Fitting a helical minibinder to a hydrophobic face of DNA topoisomerase IV

A surface rich in leucine, valine and methionine offers a binder plenty of nonpolar area to bury, but few directional interactions to hold it in register. This site on DNA topoisomerase IV from Pedobacter, possibly a single domain of the protein, poses that problem: hydrophobic helices are bordered by loops and polar side chains, and a partner must match their shape while keeping its own charges solvated. The binder has 67 residues and two helices. All structures and binding outcomes described here are computational estimates, and none has been measured.

Target sequence: MKILMTALVCGIMACSLGSQAQKLSDNQLKSNIQPIENPVNRLVQLEPVSFEYNKDWSTRLKLGQNKQFGFVAEDLGKVFPELVFTQNKDYPSGKNASKMASVNKVDLEALVPVLVAAMKEQQAEIENLKKEISGLKNAGLADQKQRMQGK

Starting binder sequence: SKKLEKLIKQFKNLGKILEALIKNAKKDDKEKDKDGGDDEKSDDILKMIKKLNKYRIKQLEEVKKES

Co-folded model of the target and the binder:
């Protein structure tokens, strides 16, 4: 009797192991993790703009109607091709017909990590500039002292 | 010096990019009175980067005046 009850309890515990939710770590989900390359040099090539969509196309394609802030998608794509993607949109064209337009969209949120990388790179440039300026000041002071002492 | 002027130009250009991204993120703030969304976290990061960028420009301009 007790041996049968022990085997039953072990069987119940084994059946319950599969009920936990699976958690996936970032290294299971992400591959080819690399630093962001040339963040400052790439960002400074971009020209931020304000714009409005053409009123007719905005209505047909259900785009934003007011002033927009961002970038010309083709110009951004020359620097960050990975942030520009094409979206096909259907719109009515006459009686019982539709046409398709291809529009480029931009992933603006993906620029945030690029901006962080750029700020880090530029901090290193500021520190180098501070060292260069301090070196010039010390050289000037040493030259001034040498002129006073040698004379 | 050339390096100082180049850095100031780069930081001012990044300031323009930051301003455009912040304005894009604030487009619907009146319709969203919540502060708990993913859009809020991106907006907060952008504001911190913009503040740091402004401090760095000010620092470089002060160095330019001393030279």
């Amino acid at each position: 009797m007790k041996i049968l009850m022990t085997a039953l309890v072990c069987g119940i515990m084994a059946c319950s192991l599969g009920s936990q939710a699976q958690k996936l770590s970032d290294n299971q989900l992400k591959s080819n993790i690399q630093p962001i390359e040339n963040p400052v040099n790439r960002l400074v090539q971009l020209e931020p703009v304000s714009f409005e969509y053409n009123k007719d196309w905005s209505t047909r394609l259900k785009l934003g109607q007011n002033k927009q802030f961002g970038f010309v998608a083709e110009d951004l794509g020359k620097v960050f091709p990975e942030l520009v993607f094409t979206q096909n949109k259907d719109y009515p064209s006459g009686k019982n017909a539709s046409k398709m337009a291809s529009v480029n969209k931009v992933d603006l949120e993906a620029l945030v990590p690029v901006l962080v990388a750029a700020m880090k790179e530029q901090q290193a440039e500021i520190e180098n500039l501070k060292k260069e300026i301090s070196g010039l000041k010390n050289a000037g002071l040493a030259d001034q002292k040498q002129r006073m002492q040698g004379k | 010096s050339k390096k100082l002027e180049k850095l100031i130009k780069q930081f001012k250009n990044l300031g323009k990019i930051l301003e455009a991204l912040i304005k894009n993120a604030k487009k619907d703030d009146k319709e969203k009175d919540k502060d708990g969304g993913d859009d809020e976290k991106s907006d907060d990061i952008l504001k911190m980067i913009k503040k740091l960028n402004k401090y760095r420009i000010k620092q470089l301009e002060e160095v330019k005046k001393e030279s």

In the starting model, the binder's first helix runs from target E132 and L129, past L43 and L115, to L108 and the loop residue F69. Its second helix rests on target V112, M119 and Q123. Mutations are always in the binder, and each variant is made from, and compared with, the best design so far.

With K16R and I49Q, the binder is predicted to end up binding about as well as before. In the first helix, R16 forms a salt bridge with target E47 and lies against P48, which lysine only grazes. In the second, Q49 meets target M119 as isoleucine does, although binder L52 loses that contact. Gains and losses may cancel, and neither mutation is kept.

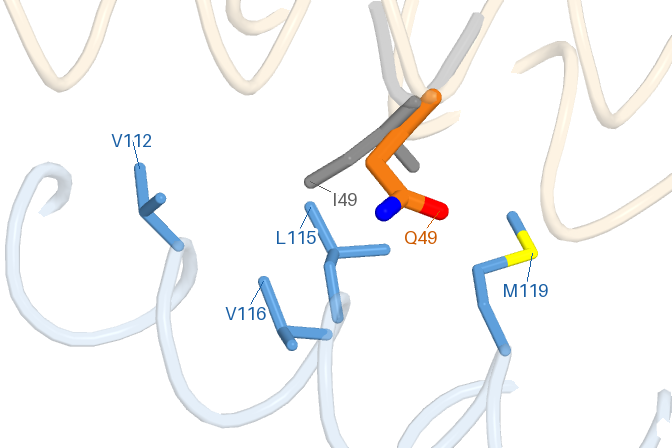
I49Q beside target V112, L115, V116 and M119, with the old side chain gray, the new one orange and target residues blue. Here and below, any dashes link polar atoms that lie close in one sampled model; a bond that most other predictions lack is treated as absent in the text.

Relative to the starting design, R56N makes the modelled interaction stronger. Arginine, in the second helix, hydrogen-bonds to target Q123, whereas asparagine settles against I126, and binder L14 gains contact with target M119. A shorter, neutral side chain may let the helices seat more closely. R56N is carried forward.

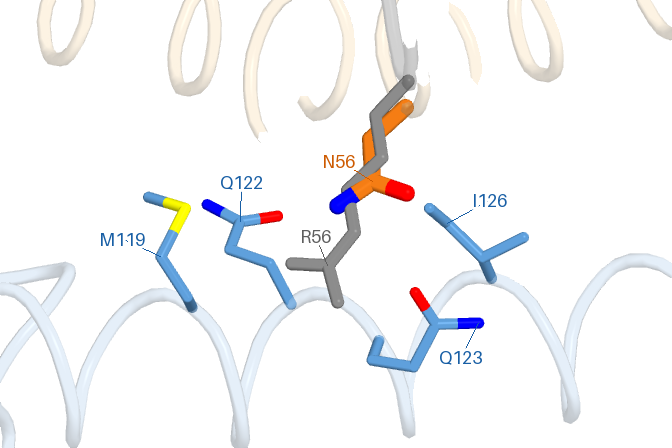
R56N with target M119, Q122, Q123 and I126.

K27R probably makes no difference to predicted binding. Both residues, late in the first helix, lie against target Q68 and hydrogen-bond to it, so one long cation appears to serve as well as the other. Lysine stays.

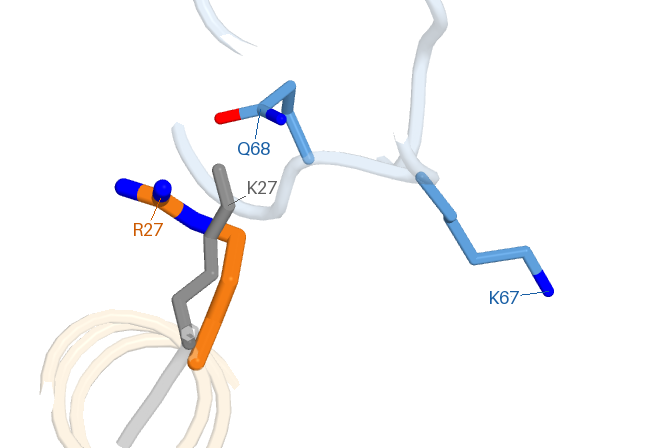
K27R with target K67 and Q68.

The variant carrying L21E and I49L is predicted to be a far weaker binder, and no reliable complex emerges. Binder L21 normally sits against target L108 and L111, where a carboxylate would give up water without finding a compensating charge. That is the likelier cause, though I49L also alters a contact with target M119. Both are discarded.

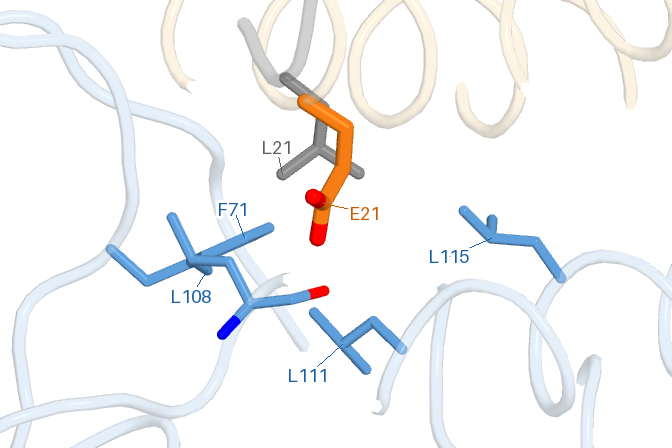
L21E with target F71, L108, L111 and L115.

The computed outcome of L14A, I17G and L60F is a large loss, with no dependable placement on the target. The original side chains cover target L43 and M119 (from position 14), L43, P48 and F71 (from 17), and I126 (from 60). Alanine and glycine remove much of that nonpolar surface, and glycine also destabilizes helices, but their effects cannot be separated from that of the added phenylalanine. None is kept.

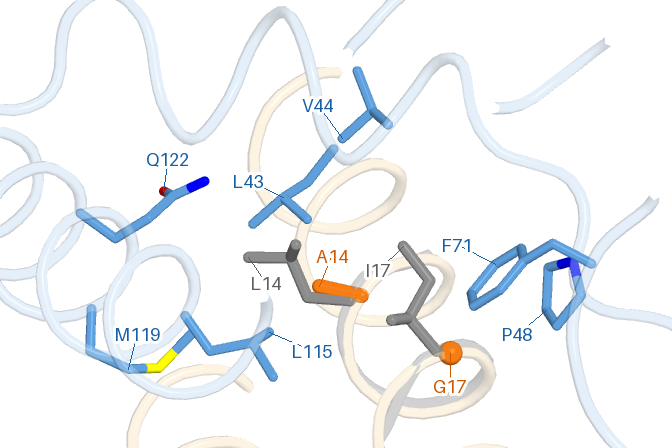
I17G and L14A, laid onto the earlier design's pose, with target L43, V44, P48, F71, L115, M119 and Q122.

As for K16Q, the binder is expected to bind about as well as before. Glutamine, like lysine, only brushes target P48, which suggests that the charge at this peripheral position matters little. The mutation is not adopted.

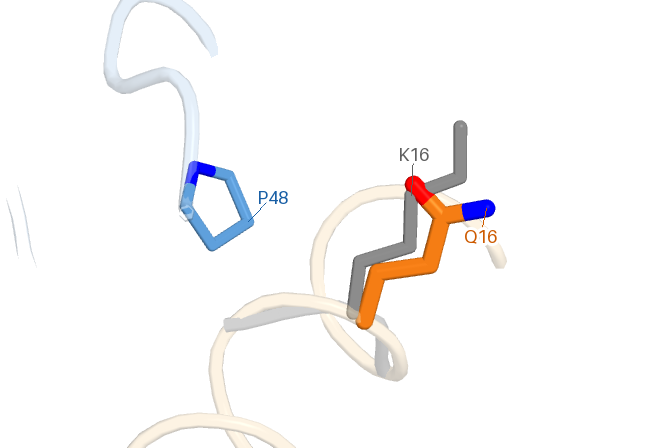
K16Q beside target P48.

Relative to the best design so far, N24H with M48D makes the predicted interaction stronger. H24 keeps asparagine's contacts with target F69 and L108, though in this model it lacks the hydrogen bond to the F69 backbone. Binder K27 gains a hydrogen bond to the backbone of target Q65, and binder L14 shifts from target M119 toward V40 and V44. An imidazole ring may suit the nonpolar neighbors, but D48, which has no lasting target contact, could contribute indirectly. Both are carried forward.

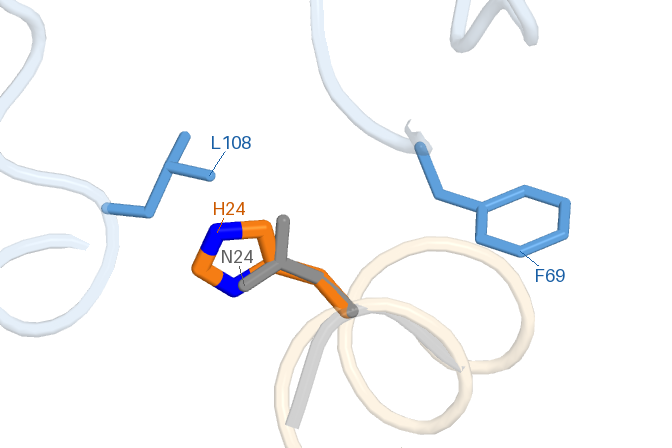
N24H with target F69 and L108.

F11L probably improves binding, according to the prediction. Phenylalanine, in the first helix, touches target Q122 and I126, while leucine touches only Q122. Elsewhere, binder K3 pairs with target E132, binder Q10 hydrogen-bonds to target Q122, and binder I17 regains target F71, although a few other nonpolar contacts lapse. The smaller side chain may let the whole helix settle better. F11L is kept.

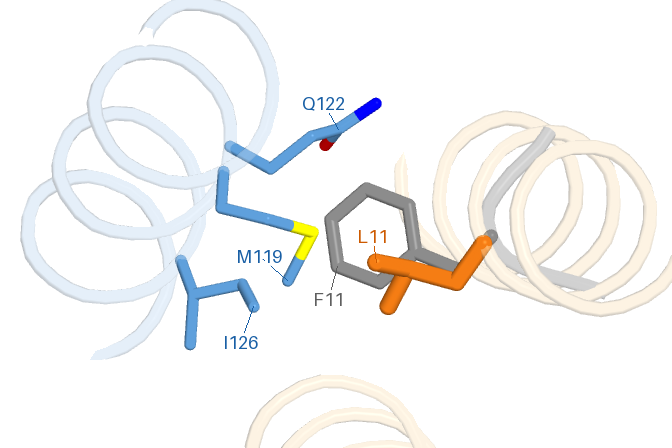
F11L with target M119, Q122 and I126.

As a variant of the best design so far, L21W is computed to be a far weaker binder, without a credible bound arrangement. Tryptophan is hydrophobic, but its rigid indole probably cannot fit where leucine meets target L108 and L111. Together with the glutamate variant, this suggests a requirement for both nonpolar character and modest size. Leucine stays.

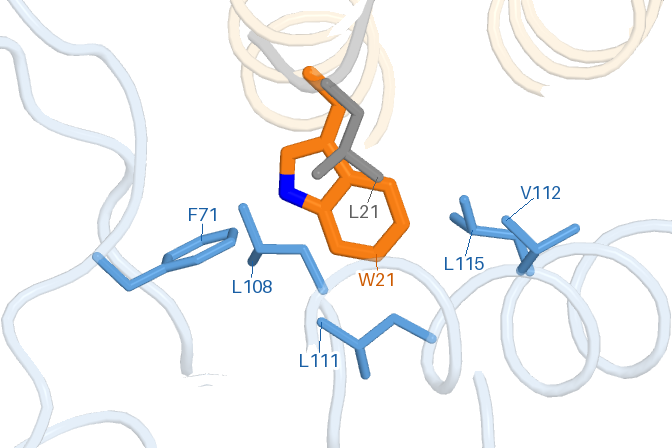
L21W with target F71, L108, L111, V112 and L115.

The predicted outcome of L4V, H24D and K65A is a loss. V4 hardly reaches target L129, which leucine covers. D24 retains target L108 but gives up both the contact with F69 and the backbone hydrogen bond that histidine now makes to it, and a deprotonated aspartate side chain cannot donate such a bond. Position 65 makes no steady contact. Either of the first two mutations could be responsible, and all are dropped.

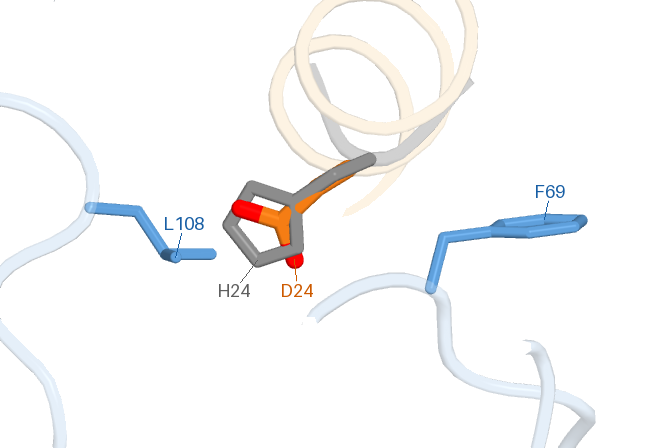
H24D with target F69 and L108.

With I17T, A20M and I45V, the binder ends up binding far worse in the model. T17 loses target L43 and scarcely reaches P48 and F71, while V45 still meets target V112. M20 spreads over target P48, F69, G70 and F71, where alanine makes only glancing contact, and binder H24 loses its hydrogen bond. Methionine may push the loop away as threonine weakens the hydrophobic patch, so added contacts need not mean a better fit. None is retained.

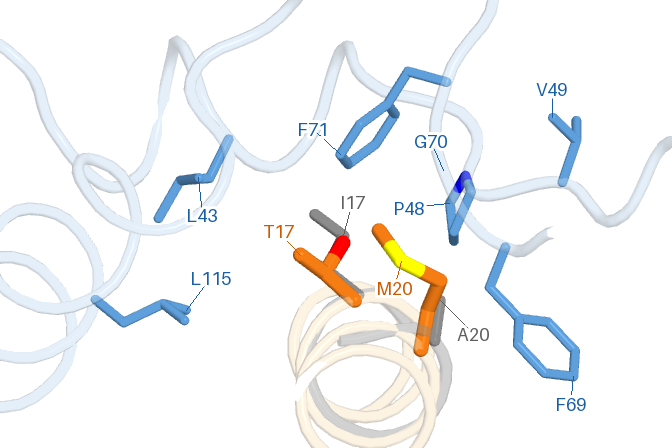
A20M and I17T with target L43, P48, V49, F69, G70, F71 and L115.

Against the best design so far, L11F, A20E and I49M make the predicted interaction far weaker, leaving no convincing complex. L11F reverses a favorable mutation beside target Q122, but earlier designs dock with phenylalanine there, so it seems an insufficient explanation. E20 brings bulk and charge toward target P48 and F69, and M49 changes the side chain facing target M119. The combination is discarded.

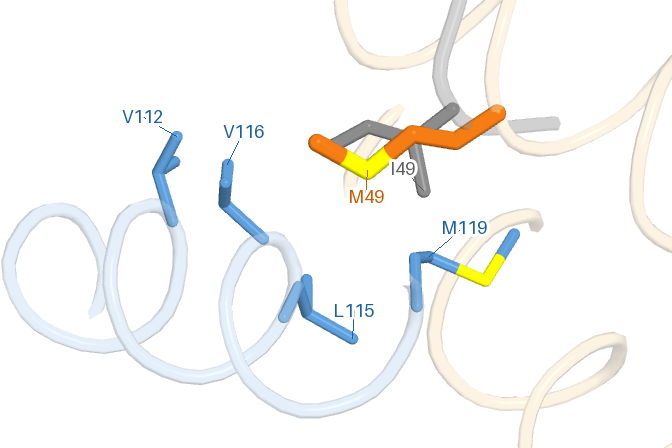
I49M with target V112, L115, V116 and M119.

E62Q probably leaves predicted binding unchanged. Neither residue, late in the second helix, makes steady contact with the target, so removing the charge presumably has little to act on. Glutamate stays.

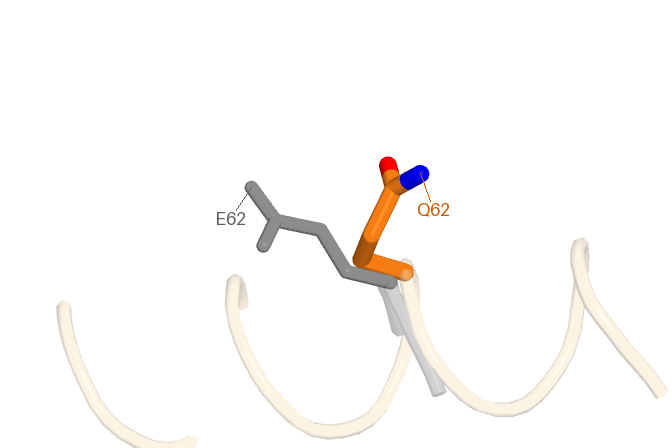
E62Q, with no target residue close enough to be drawn.

The variant with A20F and Q59A is expected to be a far weaker binder and cannot be placed with confidence. Binder Q59 only skims target K130, so crowding by phenylalanine near target P48 and F69 is the more plausible cause. Every enlargement of A20 accompanies a large predicted loss, although none is tested alone. Neither mutation is kept.

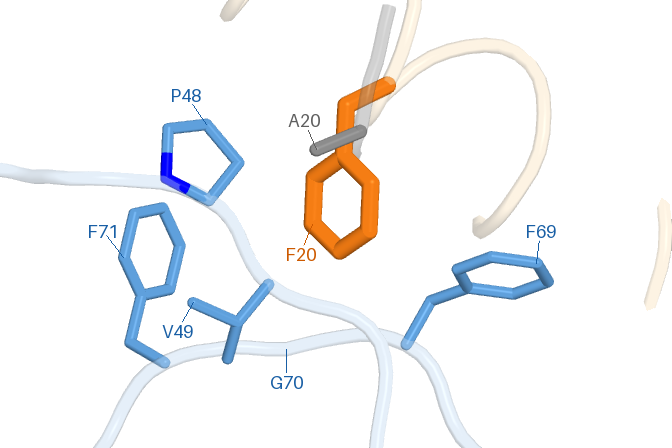
A20F with target P48, V49, F69, G70 and F71.

The modelled outcome of K16F is a loss. The ring touches target P48 no more than lysine does, while binder I17 loses target F71 and binder K27 loses target K67. Since arginine and glutamine appear tolerated, this edge seems to prefer a flexible polar residue to an aromatic with little to bury against. Lysine remains.

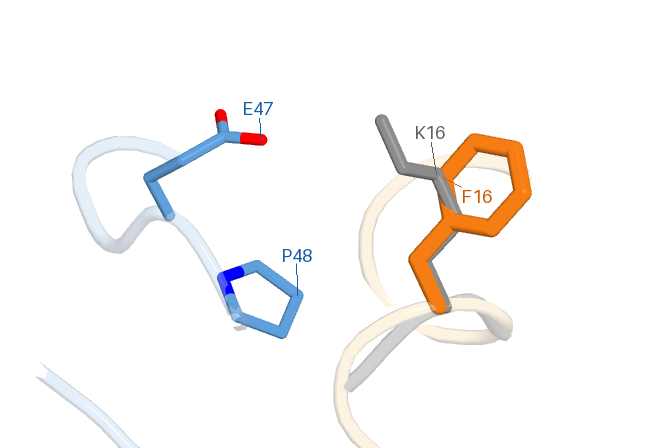
K16F with target E47 and P48.

As for L11K with V63P, the binder is predicted to bind far worse, and no trustworthy complex forms. Lysine introduces a charge where leucine lies against target Q122. Proline replaces a valine that just reaches target I133, and may distort the second helix. Either could suffice, and both are rejected.

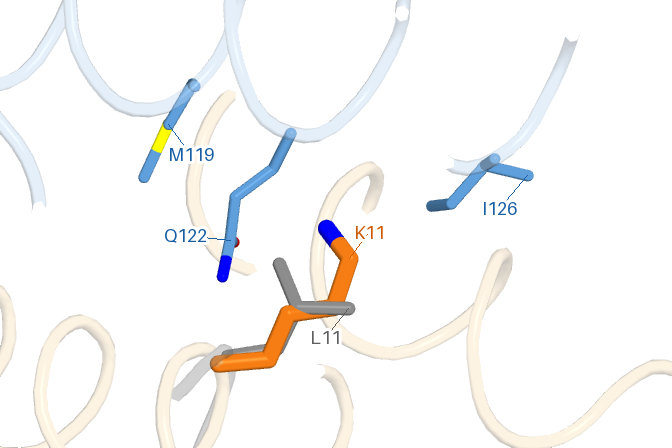
L11K with target M119, Q122 and I126.

Relative to the best design so far, L14I, K27N and D33L make the computed interaction stronger. I14 rests on target M119, where leucine rests on L43. N27 hydrogen-bonds to the backbone of target K67, replacing lysine's bond to the Q65 backbone and its contacts with K67 and Q68. L33, in the binder's loop, has no steady target contact. The branched isoleucine and short amide may fit more snugly, but no mutation can be credited individually. All are carried forward.

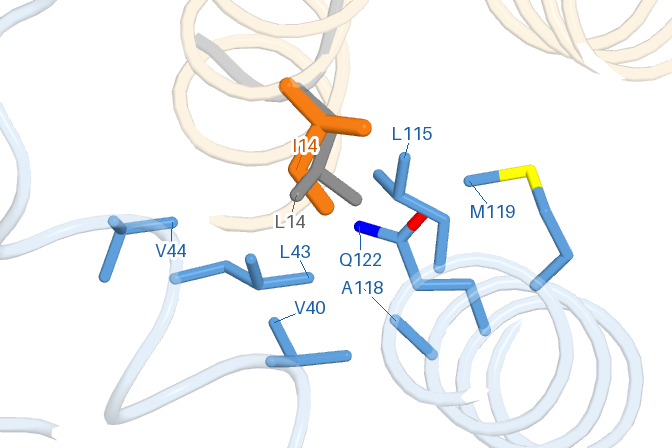
L14I with target V40, L43, V44, L115, A118, M119 and Q122.

H24S with K65A probably makes no difference to predicted binding. Serine keeps the contact and backbone hydrogen bond with target F69 but loses L108, and position 65 again stays off the interface. Given that the aspartate variant keeps L108 and loses F69, the loop contact may be the more important one. Neither mutation is adopted.

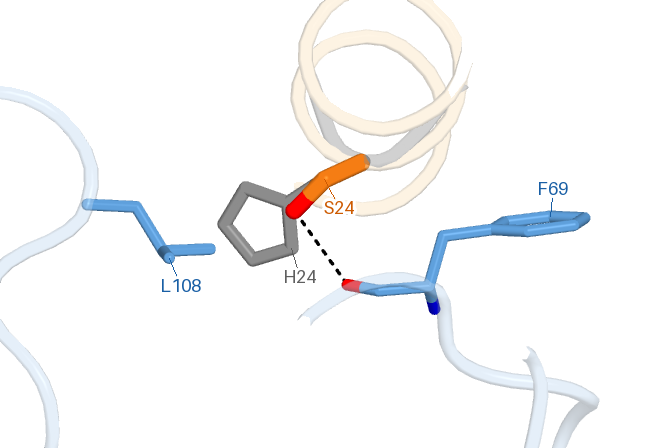
H24S with target F69 and L108.

The best design overall therefore carries F11L, L14I, N24H, K27N, D33L, M48D and R56N. Its interface is modelled with confidence, and it is predicted to bind far better than the starting design.

Final binder sequence: SKKLEKLIKQLKNIGKILEALIKHAKNDDKEKLKDGGDDEKSDDILKDIKKLNKYNIKQLEEVKKES

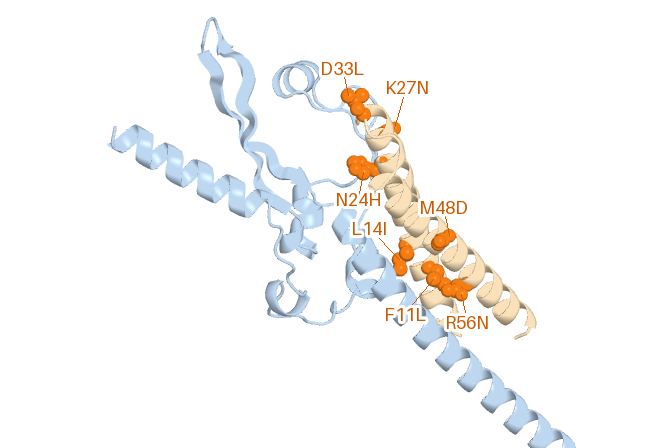
The whole final complex, with the target pale blue, the binder pale orange and side chains that differ from the start as orange spheres.

The predictions favor a continuous strip of medium-sized aliphatic side chains against this target. In the first helix, binder L21 meets target L108 and L111, L18 meets L115, I17 meets L43, P48 and F71, and I14 meets M119. Leucine is preferred to phenylalanine at binder position 11, beside target Q122. The second helix covers target V112 with I45 and L46, M119 with I49 and L52, and I126 with L60.

Around this strip, the models favor neutral hydrogen-bonding residues: asparagine at binder position 56 for target Q123 and I126, histidine or serine at 24 for the F69 backbone, and perhaps asparagine at 27 for the K67 backbone. They argue against tryptophan at binder position 21 and phenylalanine at 16. Less certainly, because these mutations come in combinations, they also disfavor enlarging A20, shrinking 4, 14 or 17, placing charge at 11, 21 or 24, and putting proline in the second helix.